# Reading a nanobody interface on a cyanobacterial PIN domain protein

A helical leucine sits in the middle of this binding site, with the starting nanobody's aromatic side chains gathered around it. It belongs to the target, a PIN domain-containing protein from Cyanophyceae, and the sequence here may be just one domain of that protein.

Target: MKRLIDSCILIDHFNGITQATVYLKAHRDESYISVITKAEVLIGFDDDNSFEKAGELLSHFPLIDLDVNITDLVIQIRREQIKKKATKQPNKKVIQWKLPDAIQAAIALYYNLKLVTRNTQDFDLNQHPFIEIPYTI

Starting nanobody (VHH): QVQLQESGGGLVQAGGSLRLSCAASGSTIDEFNSTWYRQAPGKQREWVATMYEDESIFYASSVEGRFTLSRDNAKNTVYLQMNSLKPEDTAVYYCNLGNKDDNYWGQGTQVTVSS

This is the structural model for those sequences.
Amino acid sequence: MKRLIDSCILIDHFNGITQATVYLKAHRDESYISVITKAEVLIGFDDDNSFEKAGELLSHFPLIDLDVNITDLVIQIRREQIKKKATKQPNKKVIQWKLPDAIQAAIALYYNLKLVTRNTQDFDLNQHPFIEIPYTI
Amino acid sequence: QVQLQESGGGLVQAGGSLRLSCAASGSTIDEFNSTWYRQAPGKQREWVATMYEDESIFYASSVEGRFTLSRDNAKNTVYLQMNSLKPEDTAVYYCNLGNKDDNYWGQGTQVTVSS
């Protein structure tokens, strides 16, 4: 199964987290990034030299654009989540993805990718089988 | 050349059941994710359910608990068992086998659920 790397994994790598670096090296040939990941990672570099070095690293990943098919899937899933929250179940937490997370999930679903992330607040392995949690910190 | 043929659609009363089949030729289904989509007249195509290569399944919220996705590798066929059908399930159902590089579609099978 090919992988979609979420921003937090790349941010961990740039912050010197060994588990992220090991994971990225082990899976280099099967990993994609999205335009969302590229944007979220690179806006965090305010030094031009660091920005250019990070951009060079990210250029080694095949980049996935956002298109109408992904957008329509985001719309469907988010509308279903909103409707579920509006039903009469006040004692249960209803998952509501923020837009960047919904886009990443939709890309993984549409392209048959595992979304590699540490975000366990919004993603649950039992409900979201397209998720891979590569390590804990 | 991979080809997909859906079957099992038809007319059914609300509360009824149907089983859709998607028979593949030209490749084995366990090399892909298996997805069902549906489209009602005048509406956008809707994702229904996806089975991943490891056989884990993700369902759209509107069908979870009522529909069951499965496969038979010996028959090279994917199944969608649809129970407790509702009029809003009326659509053409499309089978999809795919990954990032390859994407194959069937021609669709009509499901009509009457009140």

Numbering runs sequentially along each chain and follows no antibody scheme. All structures and effects on binding described here are computed by a model, with nothing measured in the lab.

The leucine is target L109, which meets binder W47 from the framework and T50, Y52 and F58 from CDR2. Elsewhere, binder D54 forms a salt bridge with target K114, and CDR3 reaches a patch around target Y111. Each variant is built from, and compared with, the best design so far, which I call the reference.

## 1. K100I

K100I, in CDR3, brings a large predicted gain and becomes the reference. The lysine lies against target Y32, I64 and Y111, with a main-chain hydrogen bond to Y111. Isoleucine keeps all of that, and binder N103 adds a hydrogen bond to target Y110.

Since position 100 has the same neighbours as before, the likely explanation is a better chemical match. Tyrosine rings and an isoleucine make a greasy surface, which a branched hydrocarbon can cover without the cost of drawing a charge out of water.

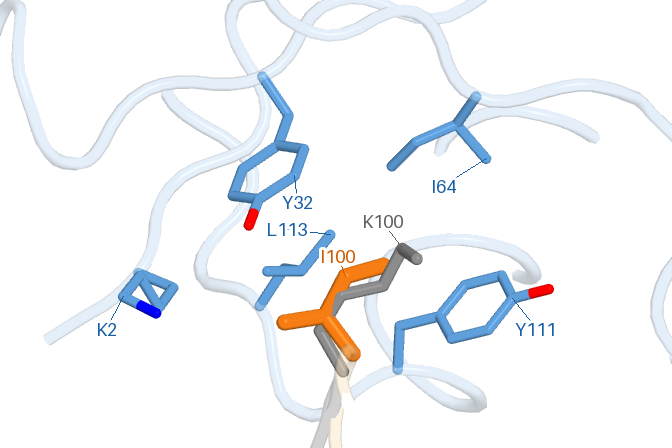
K100I beside target K2, Y32, I64, Y111 and L113, with the old side chain in gray, the new one in orange and target residues in blue. Dashes in these pictures mark polar contacts in a single prediction; a bond that most other predictions lack is treated as absent in the text.

## 2. E53G and D101G

Combining E53G in CDR2 with D101G in CDR3 gives a large predicted loss, so neither is kept. Binder E53 rests against target M1, whereas glycine only grazes target N112. Binder D101 gives up a faint contact with target K2.

These small differences hardly explain so large a drop. Glycines may loosen both loops, and negative charge is removed too, but the blame cannot be divided between the changes.

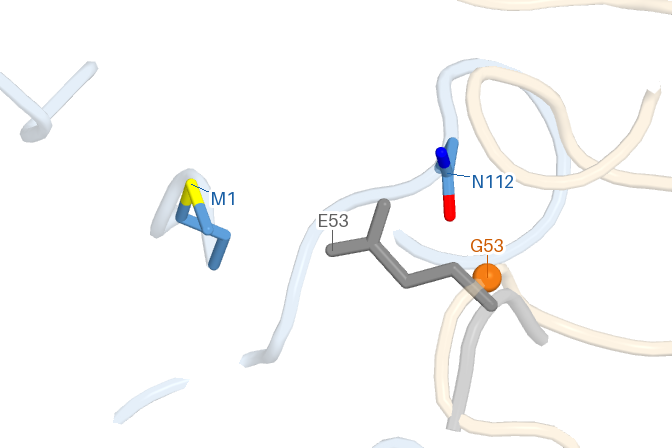
E53G, shown with target M1 and N112.

## 3. G98P

The CDR3 change G98P comes out as a predicted loss and is dropped. Glycine only brushes target N112, and proline sits more firmly against it. However, binder W47 and T50 lose contact with target L109, and binder E53 leaves target M1. Proline's constrained backbone may shift how the nanobody sits, buying a local contact at the expense of the hydrophobic centre.

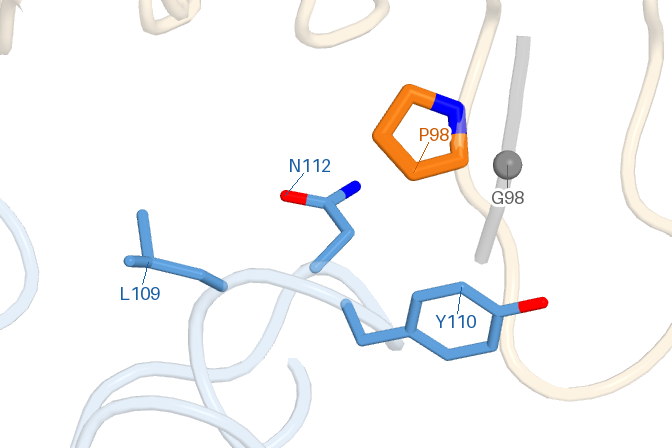
G98P near target L109, Y110 and N112.

## 4. I57V and I100R

A large predicted loss follows from I57V in CDR2 plus I100R in CDR3, and the reference stands. Binder position 57 skims target P129 with either side chain. R100 still covers target Y32, I64 and Y111 and extends to K2 and L113, but the main-chain hydrogen bond to Y111 is gone. Binder Y52 also trades target L109 for P129, and several hydrogen bonds rearrange.

Arginine is the likelier culprit, though it is not isolated here. It returns a positive charge to the greasy patch, close to a target lysine.

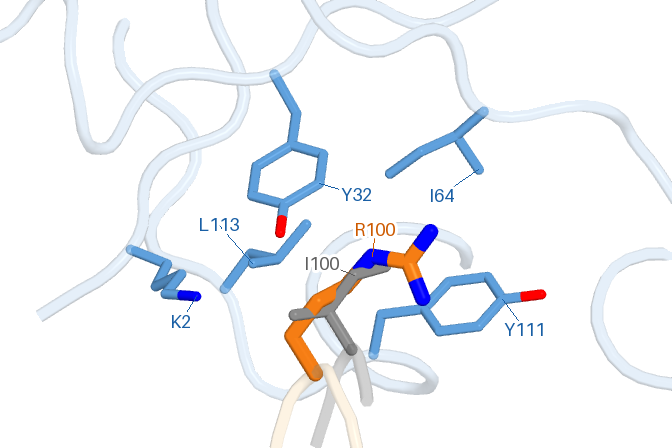
I100R among target K2, Y32, I64, Y111 and L113.

## 5. G98R

G98R yields a predicted gain and joins K100I in the reference. Where glycine offers almost nothing, arginine lies along target Y110 and hydrogen bonds to it, while binder N103 loses its own bond to that tyrosine. Binder N33 gains a hydrogen bond to the Y110 backbone, binder E53 gains a backbone hydrogen bond with target N112, and binder Y52 reaches target L113.

Arginine plausibly suits a tyrosine because it offers both a long surface for the ring and a polar tip for hydrogen bonding.

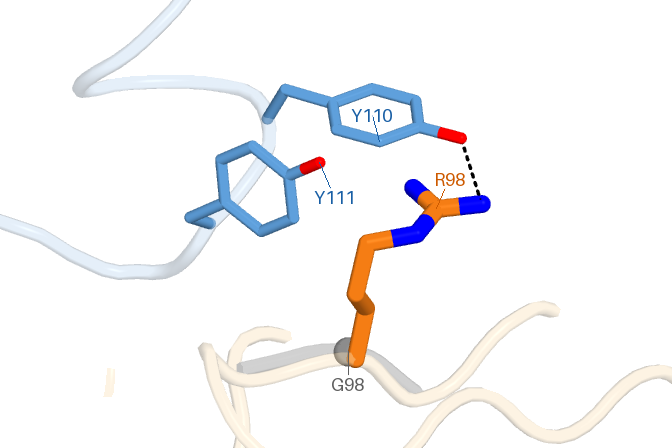
G98R alongside target Y110 and Y111.

## 6. D54P

With D54P in CDR2, the result is a predicted loss, and aspartate stays. Binder D54 touches target M1 and pairs with K114, while proline makes no lasting contact. The whole pose moves: binder Y52 now meets target L73 and Y110, and binder W47 loses L73. The missing salt bridge and a stiffened loop could both contribute.

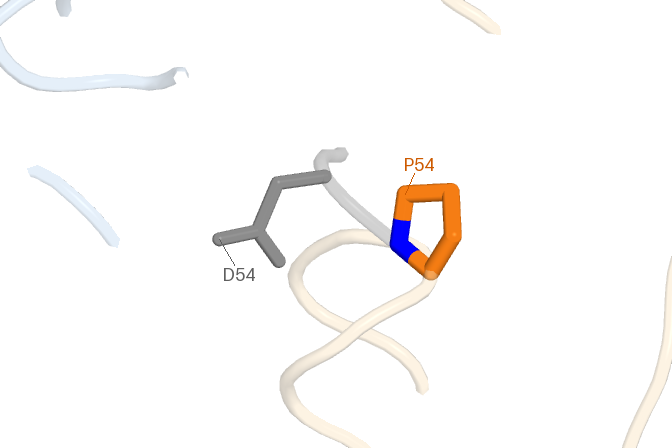
D54P, with the old binder overlaid on the new pose and no target residue near enough to draw.

## 7. R98M

Making the CDR3 change R98M causes a large predicted loss, so arginine is retained. Methionine lies against target Y110 and Y111 but lacks the hydrogen bond to Y110. Binder Y52 also loses target A108 and L113, and the backbone bond between binder E53 and target N112 disappears.

Glycine, proline and methionine all trail arginine here, which suggests that its polar tip matters and that simply filling the space is not enough.

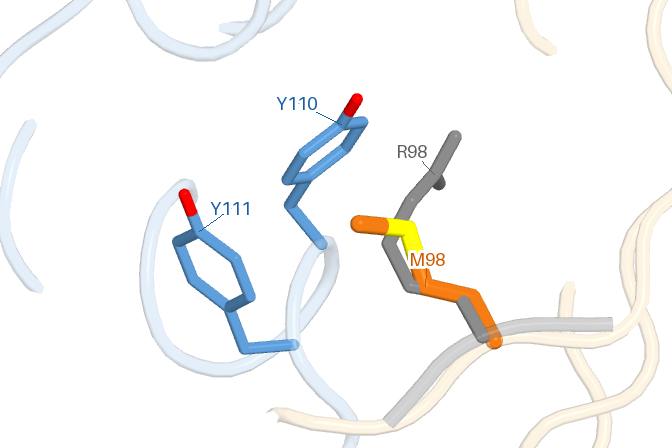
R98M next to target Y110 and Y111.

## 8. F32Y and Y52F

Together, F32Y in CDR1 and Y52F in CDR2 produce a predicted gain, and both enter the reference. Binder residue 32 has only a glancing contact with target N112 before and after. At binder position 52, phenylalanine keeps target M1, A108, L109, N112 and F130 as neighbours, giving up L113 and the hydrogen bonds to the A108 and L109 backbone.

A buried hydroxyl has to shed its water, and those bonds may not repay that cost in a largely nonpolar spot. This makes Y52F a tempting explanation, but the gain belongs to the pair.

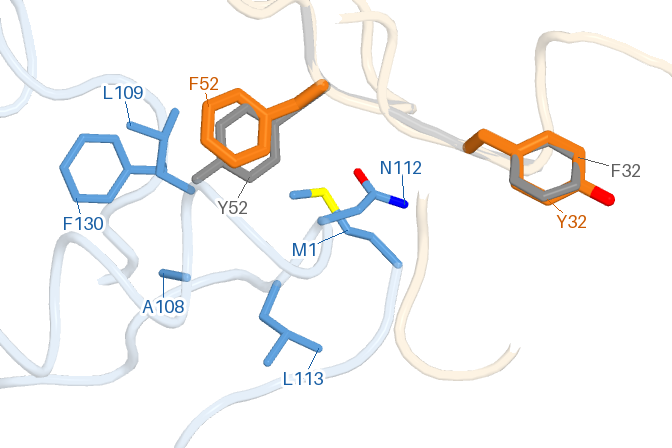
Y52F and F32Y, with target M1, A108, L109, N112, L113 and F130.

## 9. I57T and F58Y

Predicted binding is about level after the CDR2 changes I57T and F58Y, so the reference is unchanged. Threonine grazes target P129 as isoleucine does, and tyrosine covers the same target L109, H128 and F130 as phenylalanine. Binder E53 settles against target N112 while binder D54 slips off target M1. Keeping the ring at 58 seems to preserve what matters.

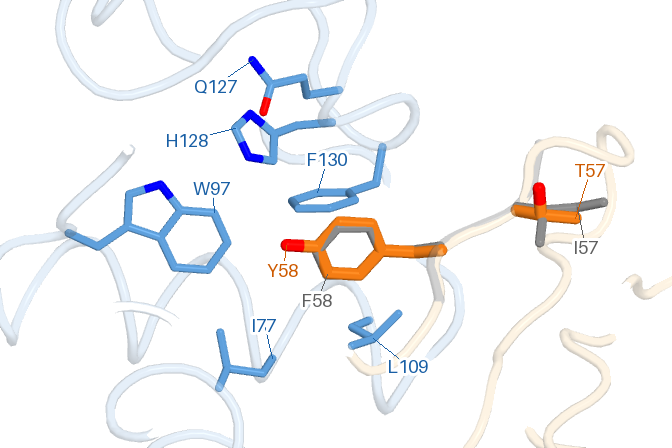
F58Y and I57T, with target I77, W97, L109, Q127, H128 and F130.

## 10. E53S

E53S makes no appreciable difference to the prediction and is not adopted. In the current reference, this CDR2 glutamate leans on target M1 and hydrogen bonds to target N112 through both backbone and side chain. Serine loses M1 but preserves the bonding to N112, suggesting that neither the charge nor the M1 contact is essential.

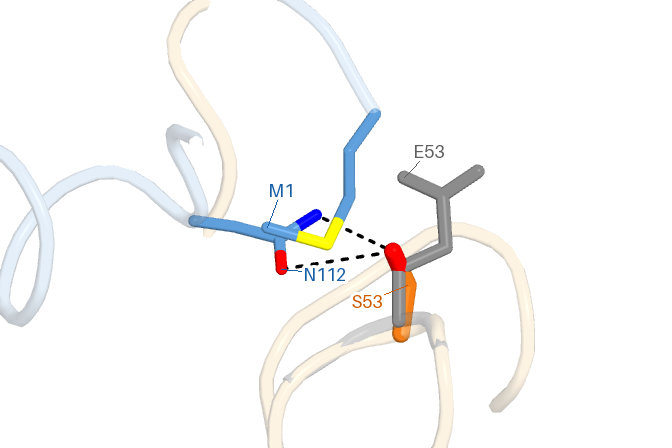
E53S beside target M1 and N112.

## 11. E53D

Shortening the same side chain with E53D is predicted to be neutral, and glutamate remains. Aspartate keeps the contact with target M1 and the hydrogen bonds to target N112, and also nestles against N112. Side-chain length appears negotiable while that polar pairing survives.

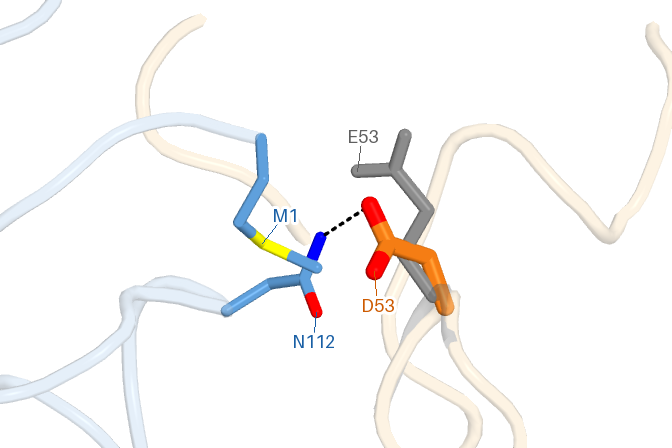
E53D with target M1 and N112 in view.

## 12. D54Y and I57Y

The CDR2 pair D54Y and I57Y leads to a predicted loss and is set aside. Binder Y54 spreads over target M1, K114 and F130 but cannot form the salt bridge, and Y57 loses the light touch on target P129. Binder F52 and E53 come away from target M1, and binder F58 from target F130.

The new ring at 54 may be displacing its neighbours. A cost for losing the salt bridge would also fit D54P, although I57Y could contribute here.

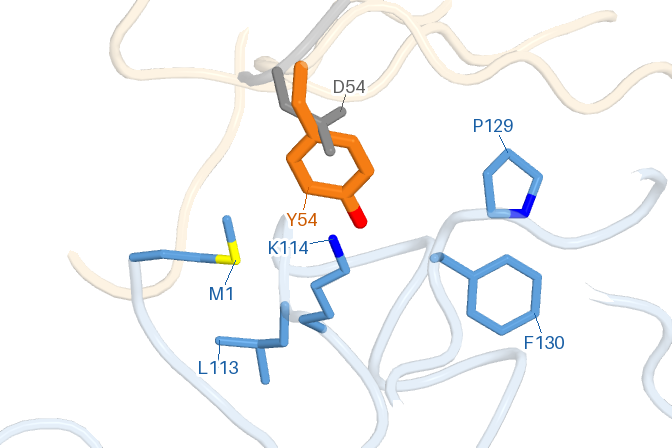
D54Y against target M1, L113, K114, P129 and F130.

## 13. E53Y

On its own, E53Y gives a large predicted loss and is not carried forward. Tyrosine keeps the contact with target M1 and the backbone bond with target N112, and even adds a hydrogen bond to the M1 backbone. But the side-chain bond to N112 is lost, and binder F52 no longer reaches M1.

Glutamate, aspartate and serine can all make that N112 bond. A bulky ring probably holds its hydroxyl too far out to do so, and may crowd F52 as well.

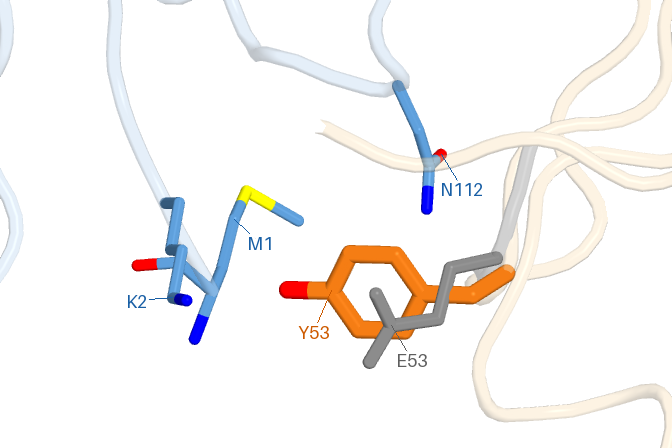
E53Y near target M1, K2 and N112.

## 14. Y32H and E53Y

Pairing the binder's CDR1 change Y32H with E53Y also ends in a large predicted loss, leaving the reference in place. Histidine, like the tyrosine it replaces, only skirts target N112. Binder Y53 again lacks the side-chain bond to N112, and binder F52 and D54 both lose target M1, though binder I100 picks up target K2. E53Y alone is enough for a drop of this kind, and histidine shows no sign of rescuing it.

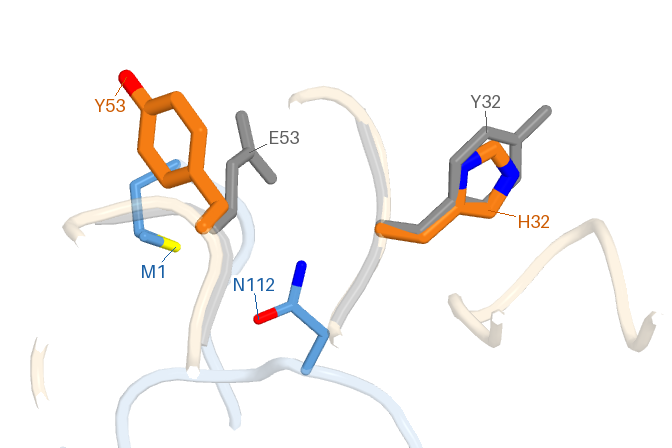
E53Y and Y32H, shown with target M1 and N112.

## 15. F58Y

Taken alone, F58Y leaves predicted binding essentially where it is, so phenylalanine stays. The CDR2 ring still rests on target L109, H128 and F130, and now also reaches target W97. There seems to be room for the hydroxyl, but no clear reward for it.

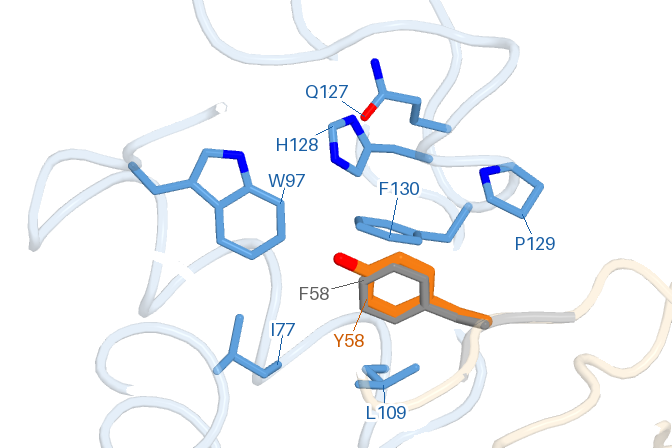
F58Y amid target I77, W97, L109, Q127, H128, P129 and F130.

## 16. F58N

F58N registers a predicted loss and is discarded. Asparagine still touches target L109 and F130 and finds a hydrogen bond to the backbone of target Q127, but it loses target H128. Given that phenylalanine and tyrosine perform alike, the broad aromatic face is probably worth more here than a small amide's hydrogen bond.

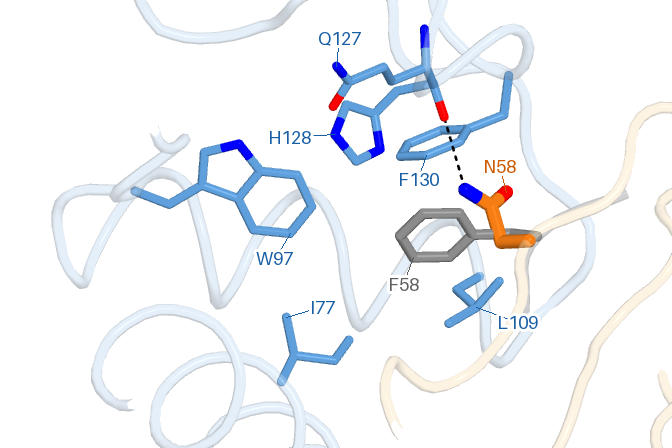
F58N with target I77, W97, L109, Q127, H128 and F130.

## 17. I57T

The prediction hardly moves for I57T alone, and the reference keeps isoleucine. Either side chain makes only passing contact with target P129, and a new contact between binder E53 and target N112 brings no evident benefit. This agrees with variant 9 and with a CDR2 position on the fringe of the interface.

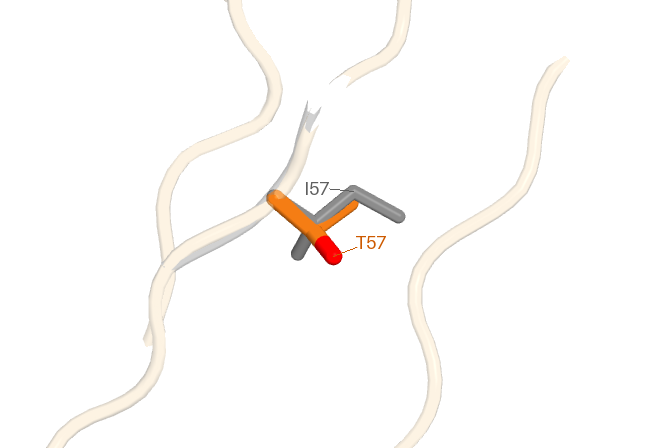
I57T, with no target residue close enough to be shown.

## The final design

The best design overall is variant 8, which carries F32Y, Y52F, G98R and K100I. It shows a large predicted gain over the start, and its interface is modelled with confidence.

Final nanobody: QVQLQESGGGLVQAGGSLRLSCAASGSTIDEYNSTWYRQAPGKQREWVATMFEDESIFYASSVEGRFTLSRDNAKNTVYLQMNSLKPEDTAVYYCNLRNIDDNYWGQGTQVTVSS

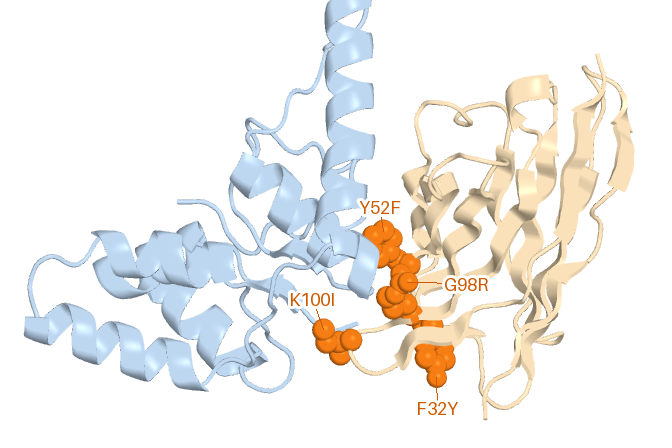
The whole final complex, with the target in pale blue, the binder in pale orange and side chains that differ from the start as orange spheres.

## What this target wants from a binder

The predictions favor a largely aromatic cover over target L109 and F130. Binder F52 and F58 meet both, and W47 and T50 add to the contact with L109. Position 58 accepts phenylalanine or tyrosine, while phenylalanine at 52 is supported only in combination with binder Y32. Binder N33, W47, T50 and S61 all take part in the modelled interface, but no variant tests them.

In CDR3, the favored choices are hydrophobic isoleucine at 100, against target Y32, I64 and Y111, and arginine at 98, hydrogen bonded to target Y110. In CDR2, they are aspartate at 54, paired with target K114, and glutamate, aspartate or serine at 53, bonded to target N112. Binder position 57 takes threonine about as well as isoleucine.

The predictions argue against a positive charge at binder position 100, tyrosine at 53, asparagine at 58, methionine at 98 and proline at 54 or 98, as well as the paired glycines at 53 and 101 and the paired tyrosines at 54 and 57. Be wary of any change that adds a contact of its own while pulling its neighbours off the target.